A glutamine in a loop of the target, the CSON006201 protein from Culicoides, stood where the framework and CDR3 of a starting nanobody converged. Around it lay a largely helical binding site. Every structure and binding effect described here was computed, and none was measured.

Target sequence: MVPSEIQLTSEQKKFITTSWLMIRPALMDHGVHIFVEFFERFPDNQQYFPKFQGVPISKINQFPAVRIHALNLISMFDKTISMFELEGGMEEIARIWEELGQSHKSRSLPKQSFLDIRQVILDYFARVMQLSETHKKSYGTLIDWVYEIFFDRQFS

Starting nanobody: QVQLQESGGGLVQAGGSLRLSCAASGSISSKSNMGWYRQAPGKEREFVATILGGGDTIYADSVKGRFTISRDNAKNTVYLQMNSLKPEDTAVYYCAVMKLSPPDYGKVLNYWGQGTQVTVSS

Backbone model:
């Protein structure tokens, strides 16, 4: 299936790549904060992570499996954003998110969990990068576009 | 708690220079990121420059090569040297500090100054 064209202007893409430089030096730390906020805000989602489903929130940030997942999550965004300006970059972004969707077919993670973490991610980015409402929407558009690709493969 | 006070704004002719300062009171780690944002009338606040806790610097494309951010950790002060100023640089400039606290003690904390006006006449 061919994904729809991303609805971001060149100016919005440039803003995303520039603002992202504030996150890049500390990817692991940001990823861990996102997961902690995710489980604080949406605690039922912890059940879908067998390696740390019983870990108390107060210790979640130190648990090795959480750190690996956190790095994997935030690194997908880092890889995606790094490709905006590359020749063939949009095609490569689609490929990596298709692969991620394929790998999730065998997992029990419901679509609602991805919508829950989307909310956490956007609120987190807006806070740490001091995004305007317009710029927060630009990040939302990016997430929705890669989610379109991801969900199409996961549920097909 | 952190309080931020900007200074150094004013009126300058195009091509001129200004140096902004932002003094922080309270407990600030040398690992905190410190930065400058600006907001022109009728526009959204935009990123200008940040200096990371490790000393690396990041600039918006619109100011790269003209503006230089630096910090003096002993004085808890961040500076923005603005050269080759243009009328489109006219804005209120805000200092910001982002503290990345441990997740189990709280969330990322952001602090803002009151802003200082920079006006560049043609």
């Amino acid at each position: 299936m061919v994904p729809s064209e991303i609805q971001l202007t060149s100016e919005q893409k440039k803003f995303i790549t520039t603002s992202w430089l504030m996150i890049r030096p500390a990817l692991m730390d940001h990823g861990v904060h996102i997961f902690v906020e995710f489980f604080e805000r949406f605690p039922d989602n912890q059940q879908y992570f067998p390696k740390f489903q019983g870990v108390p929130i107060s210790k979640i940030n130190q648990f090795p499996a959480v750190r690996i997942h956190a790095l994997n999550l935030i690194s997908m965004f880092d890889k995606t954003i790094s490709m905006f300006e590359l020749e063939g970059g949009m095609e490569e972004i689609a490929r990596i998110w298709e692969e991620l969707g394929q790998s999730h077919k065998s997992r029990s993670l419901p679509k609602q969990s991805f919508l829950d973490i989307r909310q956490v991610i956007l609120d987190y980015f807006a806070r740490v990068m001091q995004l305007s409402e317009t710029h927060k929407k630009s990040y939302g558009t990016l997430i929705d576009w890669v989610y379109e690709i991801f969900f199409d493969r996961q549920f097909s | 708690q952190v309080q931020l006070q900007e200074s150094g704004g004013g009126l300058v002719q195009a091509g001129g220079s200004l140096r902004l300062s932002c003094a922080a009171s309270g407990s600030i780690s040398s690992k905190s990121n410190m930065g400058w944002y600006r907001q022109a009338p009728g526009k959204e606040r935009e990123f200008v420059a940040t200096i990371l806790g490790g000393g690396d610097t990041i600039y918006a494309d619109s100011v790269k090569g003209r503006f230089t951010i630096s910090r003096d950790n002993a004085k808890n002060t961040v500076y923005l040297q603005m050269n080759s100023l243009k009328p489109e640089d006219t804005a209120v400039y805000y200092c910001a500090v982002m503290k990345l606290s441990p997740p189990d003690y709280g969330k990322v904390l952001n602090y803002w100054g009151q802003g200082t006006q920079v006006t560049v006449s043609s």

Residues are numbered sequentially along each chain, not by an antibody scheme. The glutamine, Gln130, touched the binder's Tyr37, Asn110 and Trp112. Elsewhere, CDR3 lay against target His30, His33, Asn61, Tyr124 and Val128, while CDR2 and framework Phe47 covered target Thr18, Leu21, Met22 and Pro25. Each trial modified the best design so far, called the parent.

## Trial 1: Met98 and Lys107

CDR3 received proline in place of Met98, which grazed target His30 and Val128, and arginine in place of Lys107, which had no steady partner. The pair was a predicted loss for binding and was dropped. The variant could not be placed reliably on the target. Proline restricts the backbone and lacks an amide hydrogen, so it may have distorted the base of the loop.

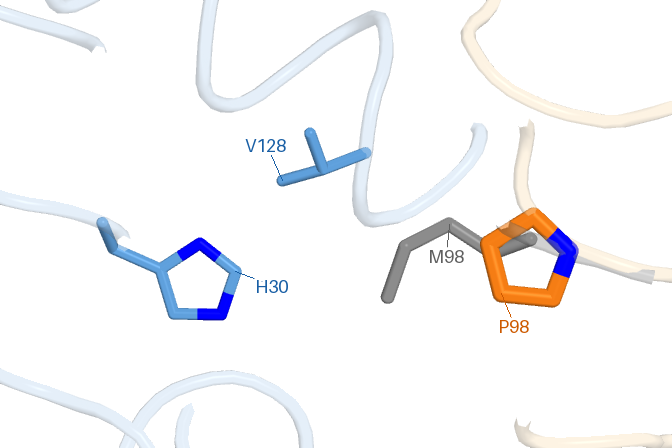
Proline (orange) in place of binder Met98 (gray), overlaid on the parent's pose beside target His30 and Val128 (blue). Here and below, any dashes link polar atoms that lie close in one sampled model; the text goes by what most predictions agree on, which may be fewer bonds.

## Trial 2: Leu52 and Ile58

CDR2 took tyrosine in place of Leu52 and glutamate in place of Ile58; the old residues rested on target Pro25 and Leu21, respectively. The prediction was a probable impairment of binding, and the parent stayed. No dependable complex emerged. Extra bulk or a charge could each have suited this nonpolar patch poorly.

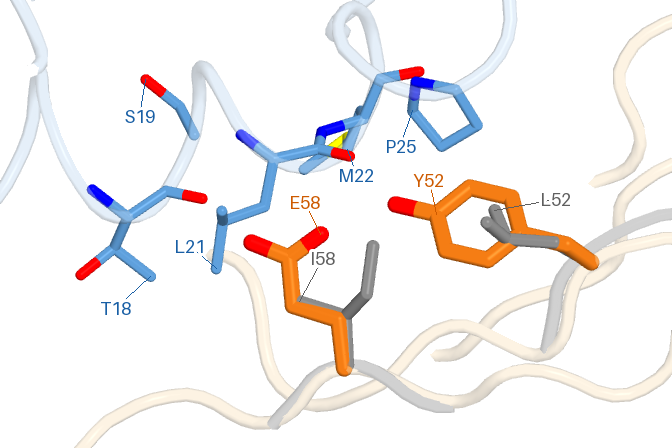
Tyrosine and glutamate in place of binder Leu52 and Ile58, overlaid on the parent's pose near target Leu21, Met22 and Pro25.

## Trial 3: Thr50 and Pro103

Leucine went in place of Thr50, which brushed target Met22, and histidine in place of Pro103, which lay against target Asn61. There was reason to expect weaker binding, so neither was kept. The binding geometry was uncertain. Losing proline may have loosened CDR3, although the larger leucine could also have been responsible.

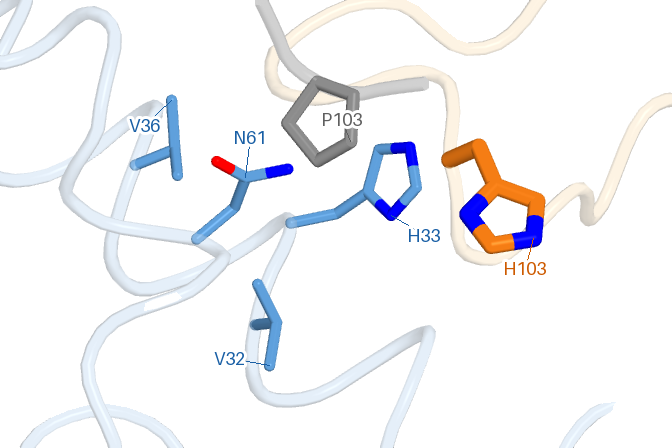
Histidine in place of binder Pro103, overlaid on the parent's pose near target Val32, His33 and Asn61.

## Trial 4: Ser101 and Asn110

This trial put proline in place of Ser101 and serine in place of Asn110. The backbone of Ser101 had hydrogen-bonded to target His33, and Asn110 to target Gln130 and the backbone of Arg127. The binder bearing both substitutions was predicted to stick better than the parent, and replaced it.

Pro101 and Ser110 preserved the bonds to His33 and Arg127. Target Gln130 lost its hydrogen bonds to binder position 110 and Trp112 but bonded to Tyr37. New bonds also joined binder Glu44 to the backbone of target Glu133, and the Pro103 backbone to target Asn61, while some packing at target Thr18 and His33 disappeared. A stiffer loop or a smaller residue at 110 may have improved the seating; their contributions were not separated.

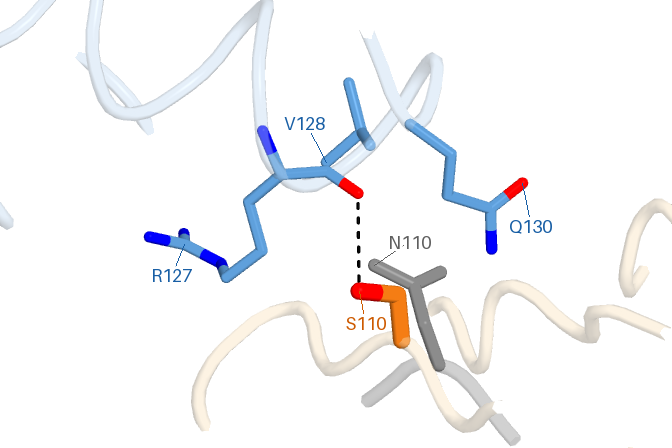
Serine in place of binder Asn110, with target Arg127, Val128 and Gln130.

## Trial 5: Lys107

Arginine in place of Lys107 was now tried alone. In this parent, the lysine formed a salt bridge with target Glu40. The variant's predicted affinity came out ahead, and it became the parent. Arg107 packed against target Glu37 and formed a salt bridge with it, despite the positive charge of target Arg127 nearby. Its broad guanidinium group probably suited Glu37 well. In hindsight, proline was the likelier liability in trial 1, though the parents differed.

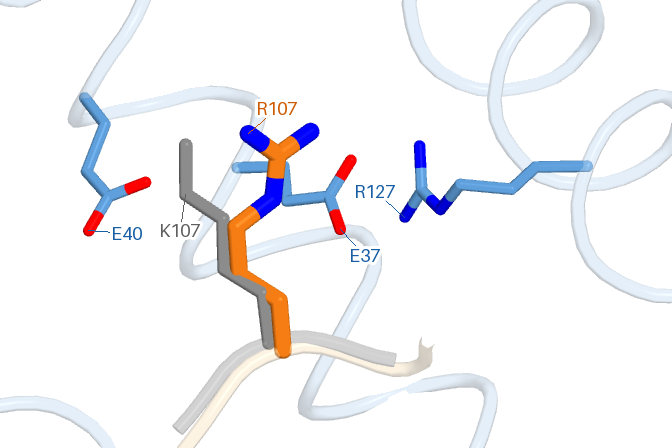
Arginine in place of binder Lys107, with target Glu37, Glu40 and Arg127.

## Trial 6: Ala96

Leucine was put in place of Ala96, which only just reached target Gln130. Its effect on computed binding was to reduce it sharply, and alanine stayed. Leucine made scarcely any contact either, but Gln130 switched its hydrogen bond from binder Tyr37 to Trp112, and binder Pro101 lost its packing against target His33. The added bulk may have displaced neighboring binder residues.

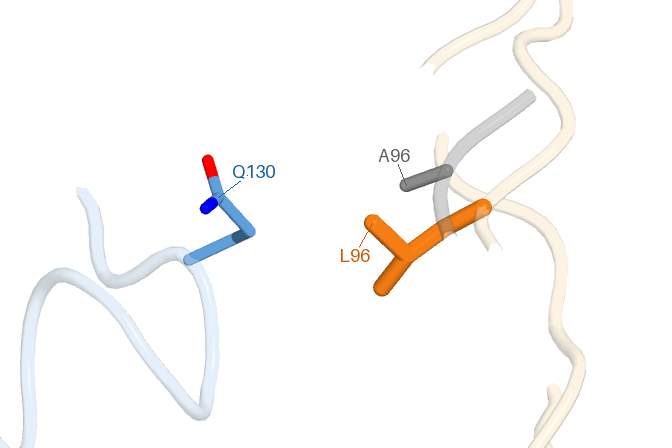
Leucine in place of binder Ala96, with target Gln130.

## Trial 7: Pro103

Glutamate went in place of Pro103, which by now lay on target Asp29 and Val32 and bonded through its backbone to Asn61. The substitution was a predicted loss for binding and was discarded. Glu103 found no lasting partner, binder Leu100 left target His30, and Pro101 lost its bond to target His33. As with histidine earlier, the loop probably missed proline's rigid ring, and repulsion from Asp29 may have added to the cost.

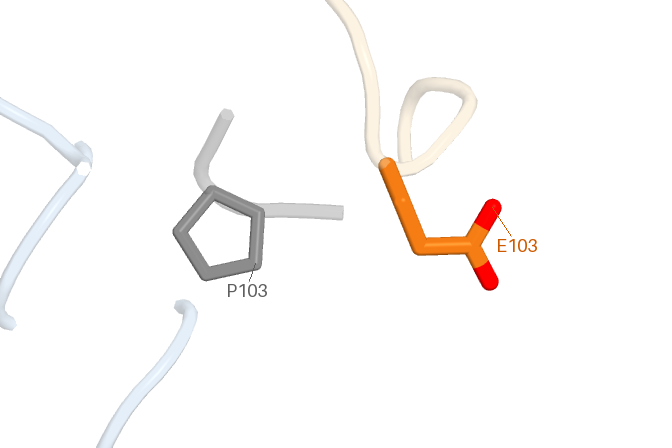
Glutamate in place of binder Pro103, with the parent overlaid on the variant's pose.

## Trial 8: Ser110

Arginine was tried in place of Ser110, which bonded to the backbone of target Arg127 and rested against Gln130. Modelling indicated a probable impairment, and a large one, so serine remained. No trustworthy pose was found. A long cationic side chain may have been both crowded here and repelled by Arg127.

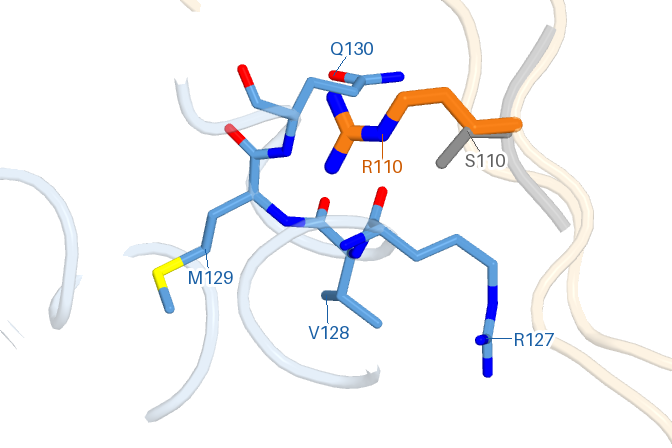
Arginine in place of binder Ser110, overlaid on the parent's pose near target Arg127, Val128, Met129 and Gln130.

## Trial 9: Val108 and Ser110

Tyrosine in place of Val108 accompanied threonine in place of Ser110. The valine nestled among target His33, Tyr124 and Val128, and both old residues hydrogen-bonded to target Arg127. There was reason to expect much weaker binding, and the pair was rejected. The new contacts could not be established. Tyrosine may have overfilled the valine's space, but threonine's extra methyl could also have interfered.

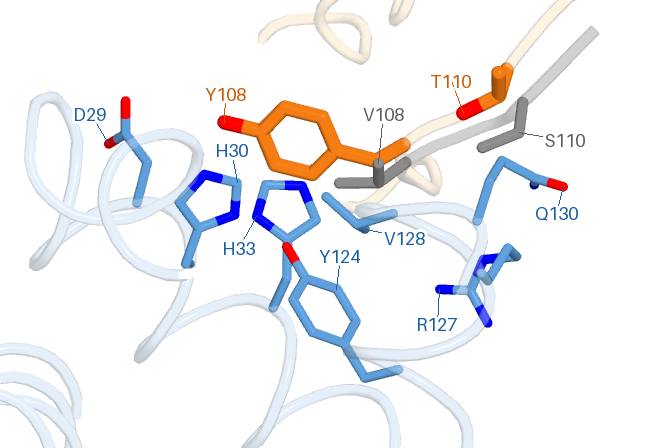
Tyrosine and threonine in place of binder Val108 and Ser110, with target His33, Tyr124, Arg127, Val128 and Gln130.

## Trial 10: Gly106

Methionine went in place of Gly106, which skimmed target His33. This binder was predicted to stick far worse than the parent and was set aside. Methionine added no firm contact, while binder Pro103 lost its packing with target Val32, and Ser110 with target Gln130. The loop may have depended on glycine's small size or backbone freedom.

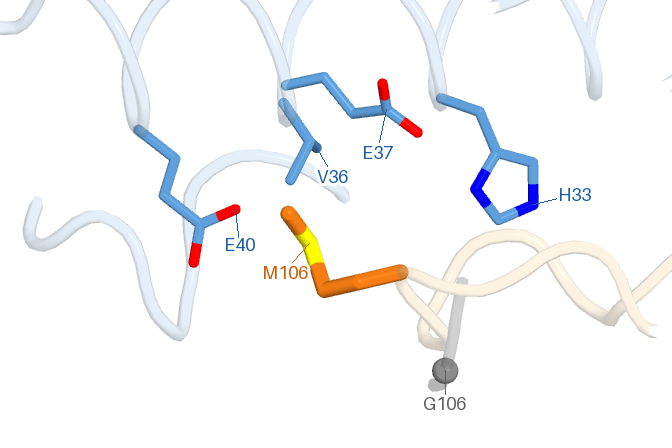
Methionine in place of binder Gly106, with target His33, Val36, Glu37 and Glu40.

## Trial 11: Leu52 and Ser110

The variant carried isoleucine in place of Leu52, now against target Met22, and aspartate in place of Ser110, beside target Arg127 and Gln130. Its predicted affinity came out far behind, and the parent stood. With no reliable pose, the cause remained open. A carboxylate may have fitted poorly against the target backbone, or isoleucine's branching may have upset CDR2 packing.

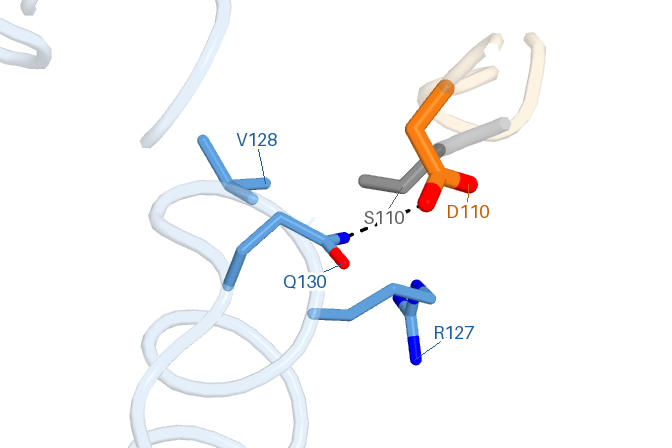
Aspartate in place of binder Ser110, with target Arg127, Val128 and Gln130.

## Trial 12: Asp104 and Val108

Asparagine went in place of Asp104, the salt-bridge partner of target Arg67, and histidine in place of Val108, amid target His33, Tyr124 and Val128. What the pair did to modelled binding was reduce it greatly, so neither was retained. The complex was poorly defined. Removing the charge and forcing a polar ring into the valine's niche were both plausible causes.

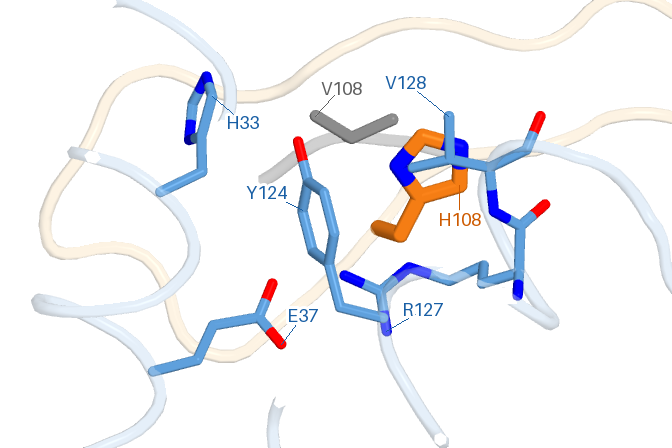
Histidine in place of binder Val108, overlaid on the parent's pose near target His33, Tyr124 and Val128.

## Trial 13: Tyr59 and Tyr111

Lysine in place of Tyr59 came with phenylalanine in place of Tyr111. The tyrosines had only glancing contact with target Thr18 and Gln130, respectively. The pair was predicted to be about neutral for binding, and the parent was kept. Lys59 still grazed Thr18, Phe111 had no steady contact, and binder Ala96 settled against Gln130. Both side chains seemed peripheral.

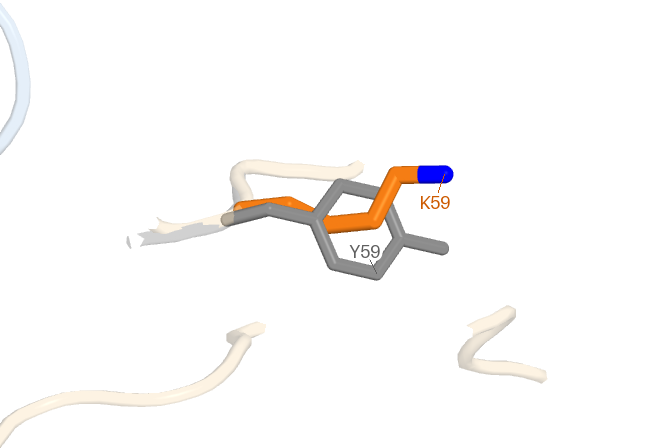
Lysine in place of binder Tyr59, with no target residue near enough to draw.

## Trial 14: Gly106 and Val108

CDR3 took aspartate in place of Gly106, at the edge of target His33, and isoleucine in place of Val108, against target His33, Tyr124 and Val128. A severe impairment of binding was the probable result by computation, and both were dropped. No convincing arrangement emerged. Losing glycine might have sufficed, as in trial 10, so isoleucine's own effect remained unknown.

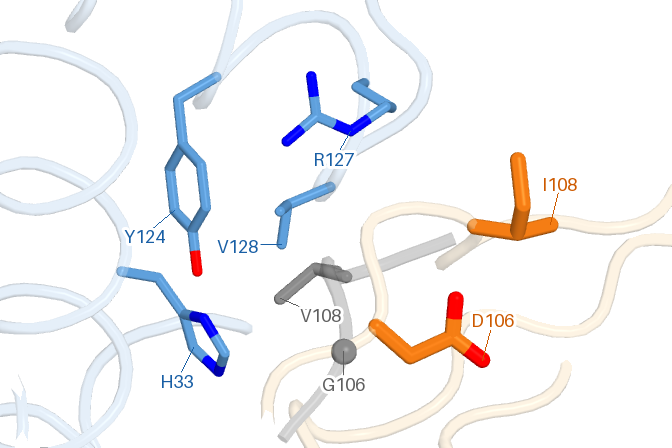
Aspartate and isoleucine in place of binder Gly106 and Val108, overlaid on the parent's pose near target His33, Tyr124, Arg127 and Val128.

## Trial 15: Tyr59 and Tyr105

Glutamate went in place of Tyr59, which brushed target Thr18, and histidine in place of Tyr105, which had no regular partner. There was reason to expect binding neither appreciably stronger nor weaker, and the parent continued. Neither new residue engaged the target steadily, which probably explained the tolerance.

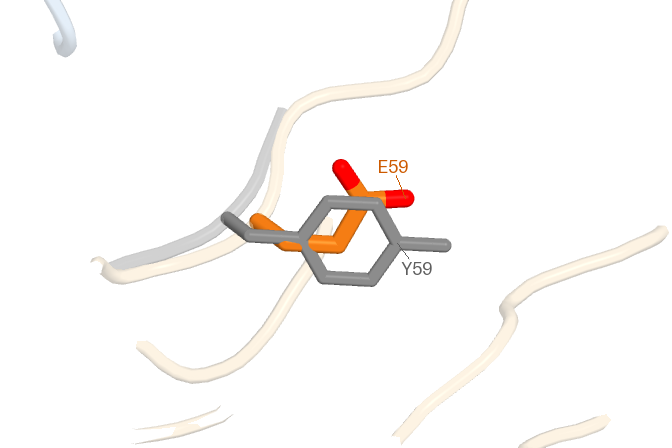
Glutamate in place of binder Tyr59, with no target residue near enough to draw.

## Trial 16: Val108

Tryptophan was tested in place of Val108, the residue lodged against target His33, Tyr124 and Val128. The binder bearing it was expected to stick far worse than the parent, so valine stayed. Its position on the target was unresolved. This lone substitution supported the inference of a tight space, since every replacement tried here was larger than valine.

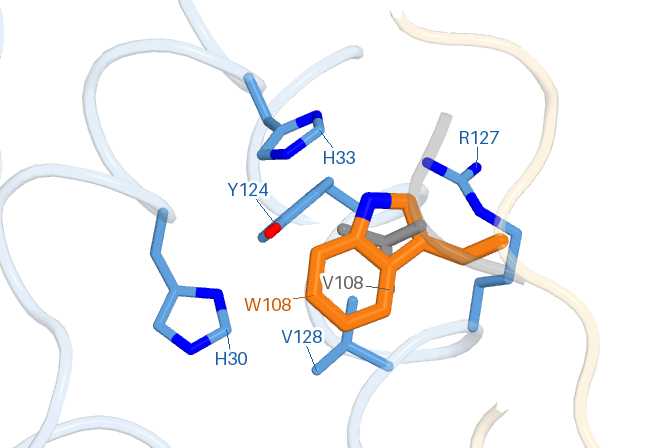
Tryptophan in place of binder Val108, with target His30, His33, Tyr124, Arg127 and Val128.

## Trial 17: Met98 and Tyr105

Valine went in place of Met98, which now rested on target Val128, and arginine in place of Tyr105, still without a partner. The variant's predicted affinity came out far ahead, and both substitutions were kept.

Val98 packed against target Val128 and Gln130, and the backbone of binder Tyr111 bonded to Gln130 instead of Tyr37 doing so. Binder Leu100 and Pro101 lost their packing with target His30 and His33, respectively. Valine favors an extended backbone and, unlike proline, keeps its amide hydrogen, so it may have braced the base of CDR3. Arg105 made no steady contact, but a contribution from it could not be excluded.

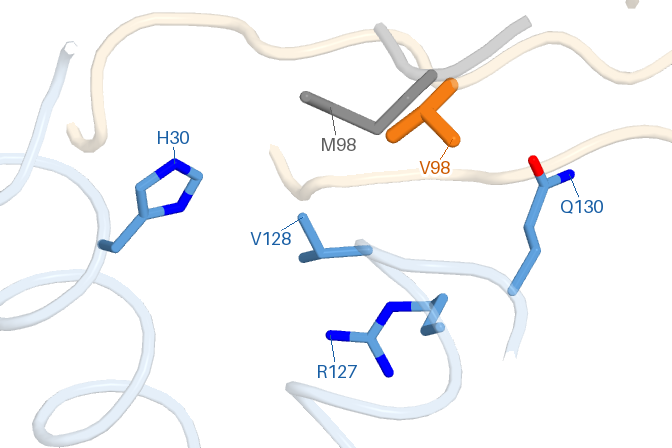
Valine in place of binder Met98, with target His30, Arg127, Val128 and Gln130.

## The design and its target

The best design overall carried valine in place of Met98, proline in place of Ser101, arginine in place of both Tyr105 and Lys107, and serine in place of Asn110. It was predicted to bind far better than the starting nanobody, with a confidently modelled interface.

Final nanobody: QVQLQESGGGLVQAGGSLRLSCAASGSISSKSNMGWYRQAPGKEREFVATILGGGDTIYADSVKGRFTISRDNAKNTVYLQMNSLKPEDTAVYYCAVVKLPPPDRGRVLSYWGQGTQVTVSS

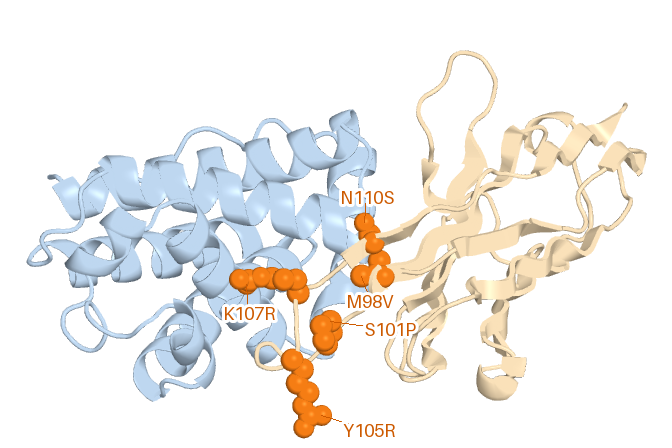
The whole final complex, with the target pale blue, the binder pale orange and the side chains that differ from the start as orange spheres.

The predictions favored a CDR3 with compact side chains against the target: Val108 among target His33, Tyr124 and Val128, Val98 on target Val128 and Gln130, and small, neutral Ser110 beside target Arg127. They also favored residues likely to set the loop's shape, namely Pro103, Gly106 and possibly Pro101, along with arginine at 107 near the target's glutamates.

Outside CDR3, the modelled interface rested on nonpolar Phe47, Leu52 and Ile58 over the target's Leu21 and Met22 patch, and on aromatic Tyr37 and Trp112 around target Gln130. Binder Glu44 bonded to target Ser132 and Thr134, and binder Asp61 paired with target Lys14, although the framework positions were never varied.

Binder positions 59 and 105 appeared the freest to change. The predictions argued against added bulk at 96, 106, 108 and 110, against replacing Pro103 and, less certainly, against bringing bulk or charge to the nonpolar contacts of CDR2.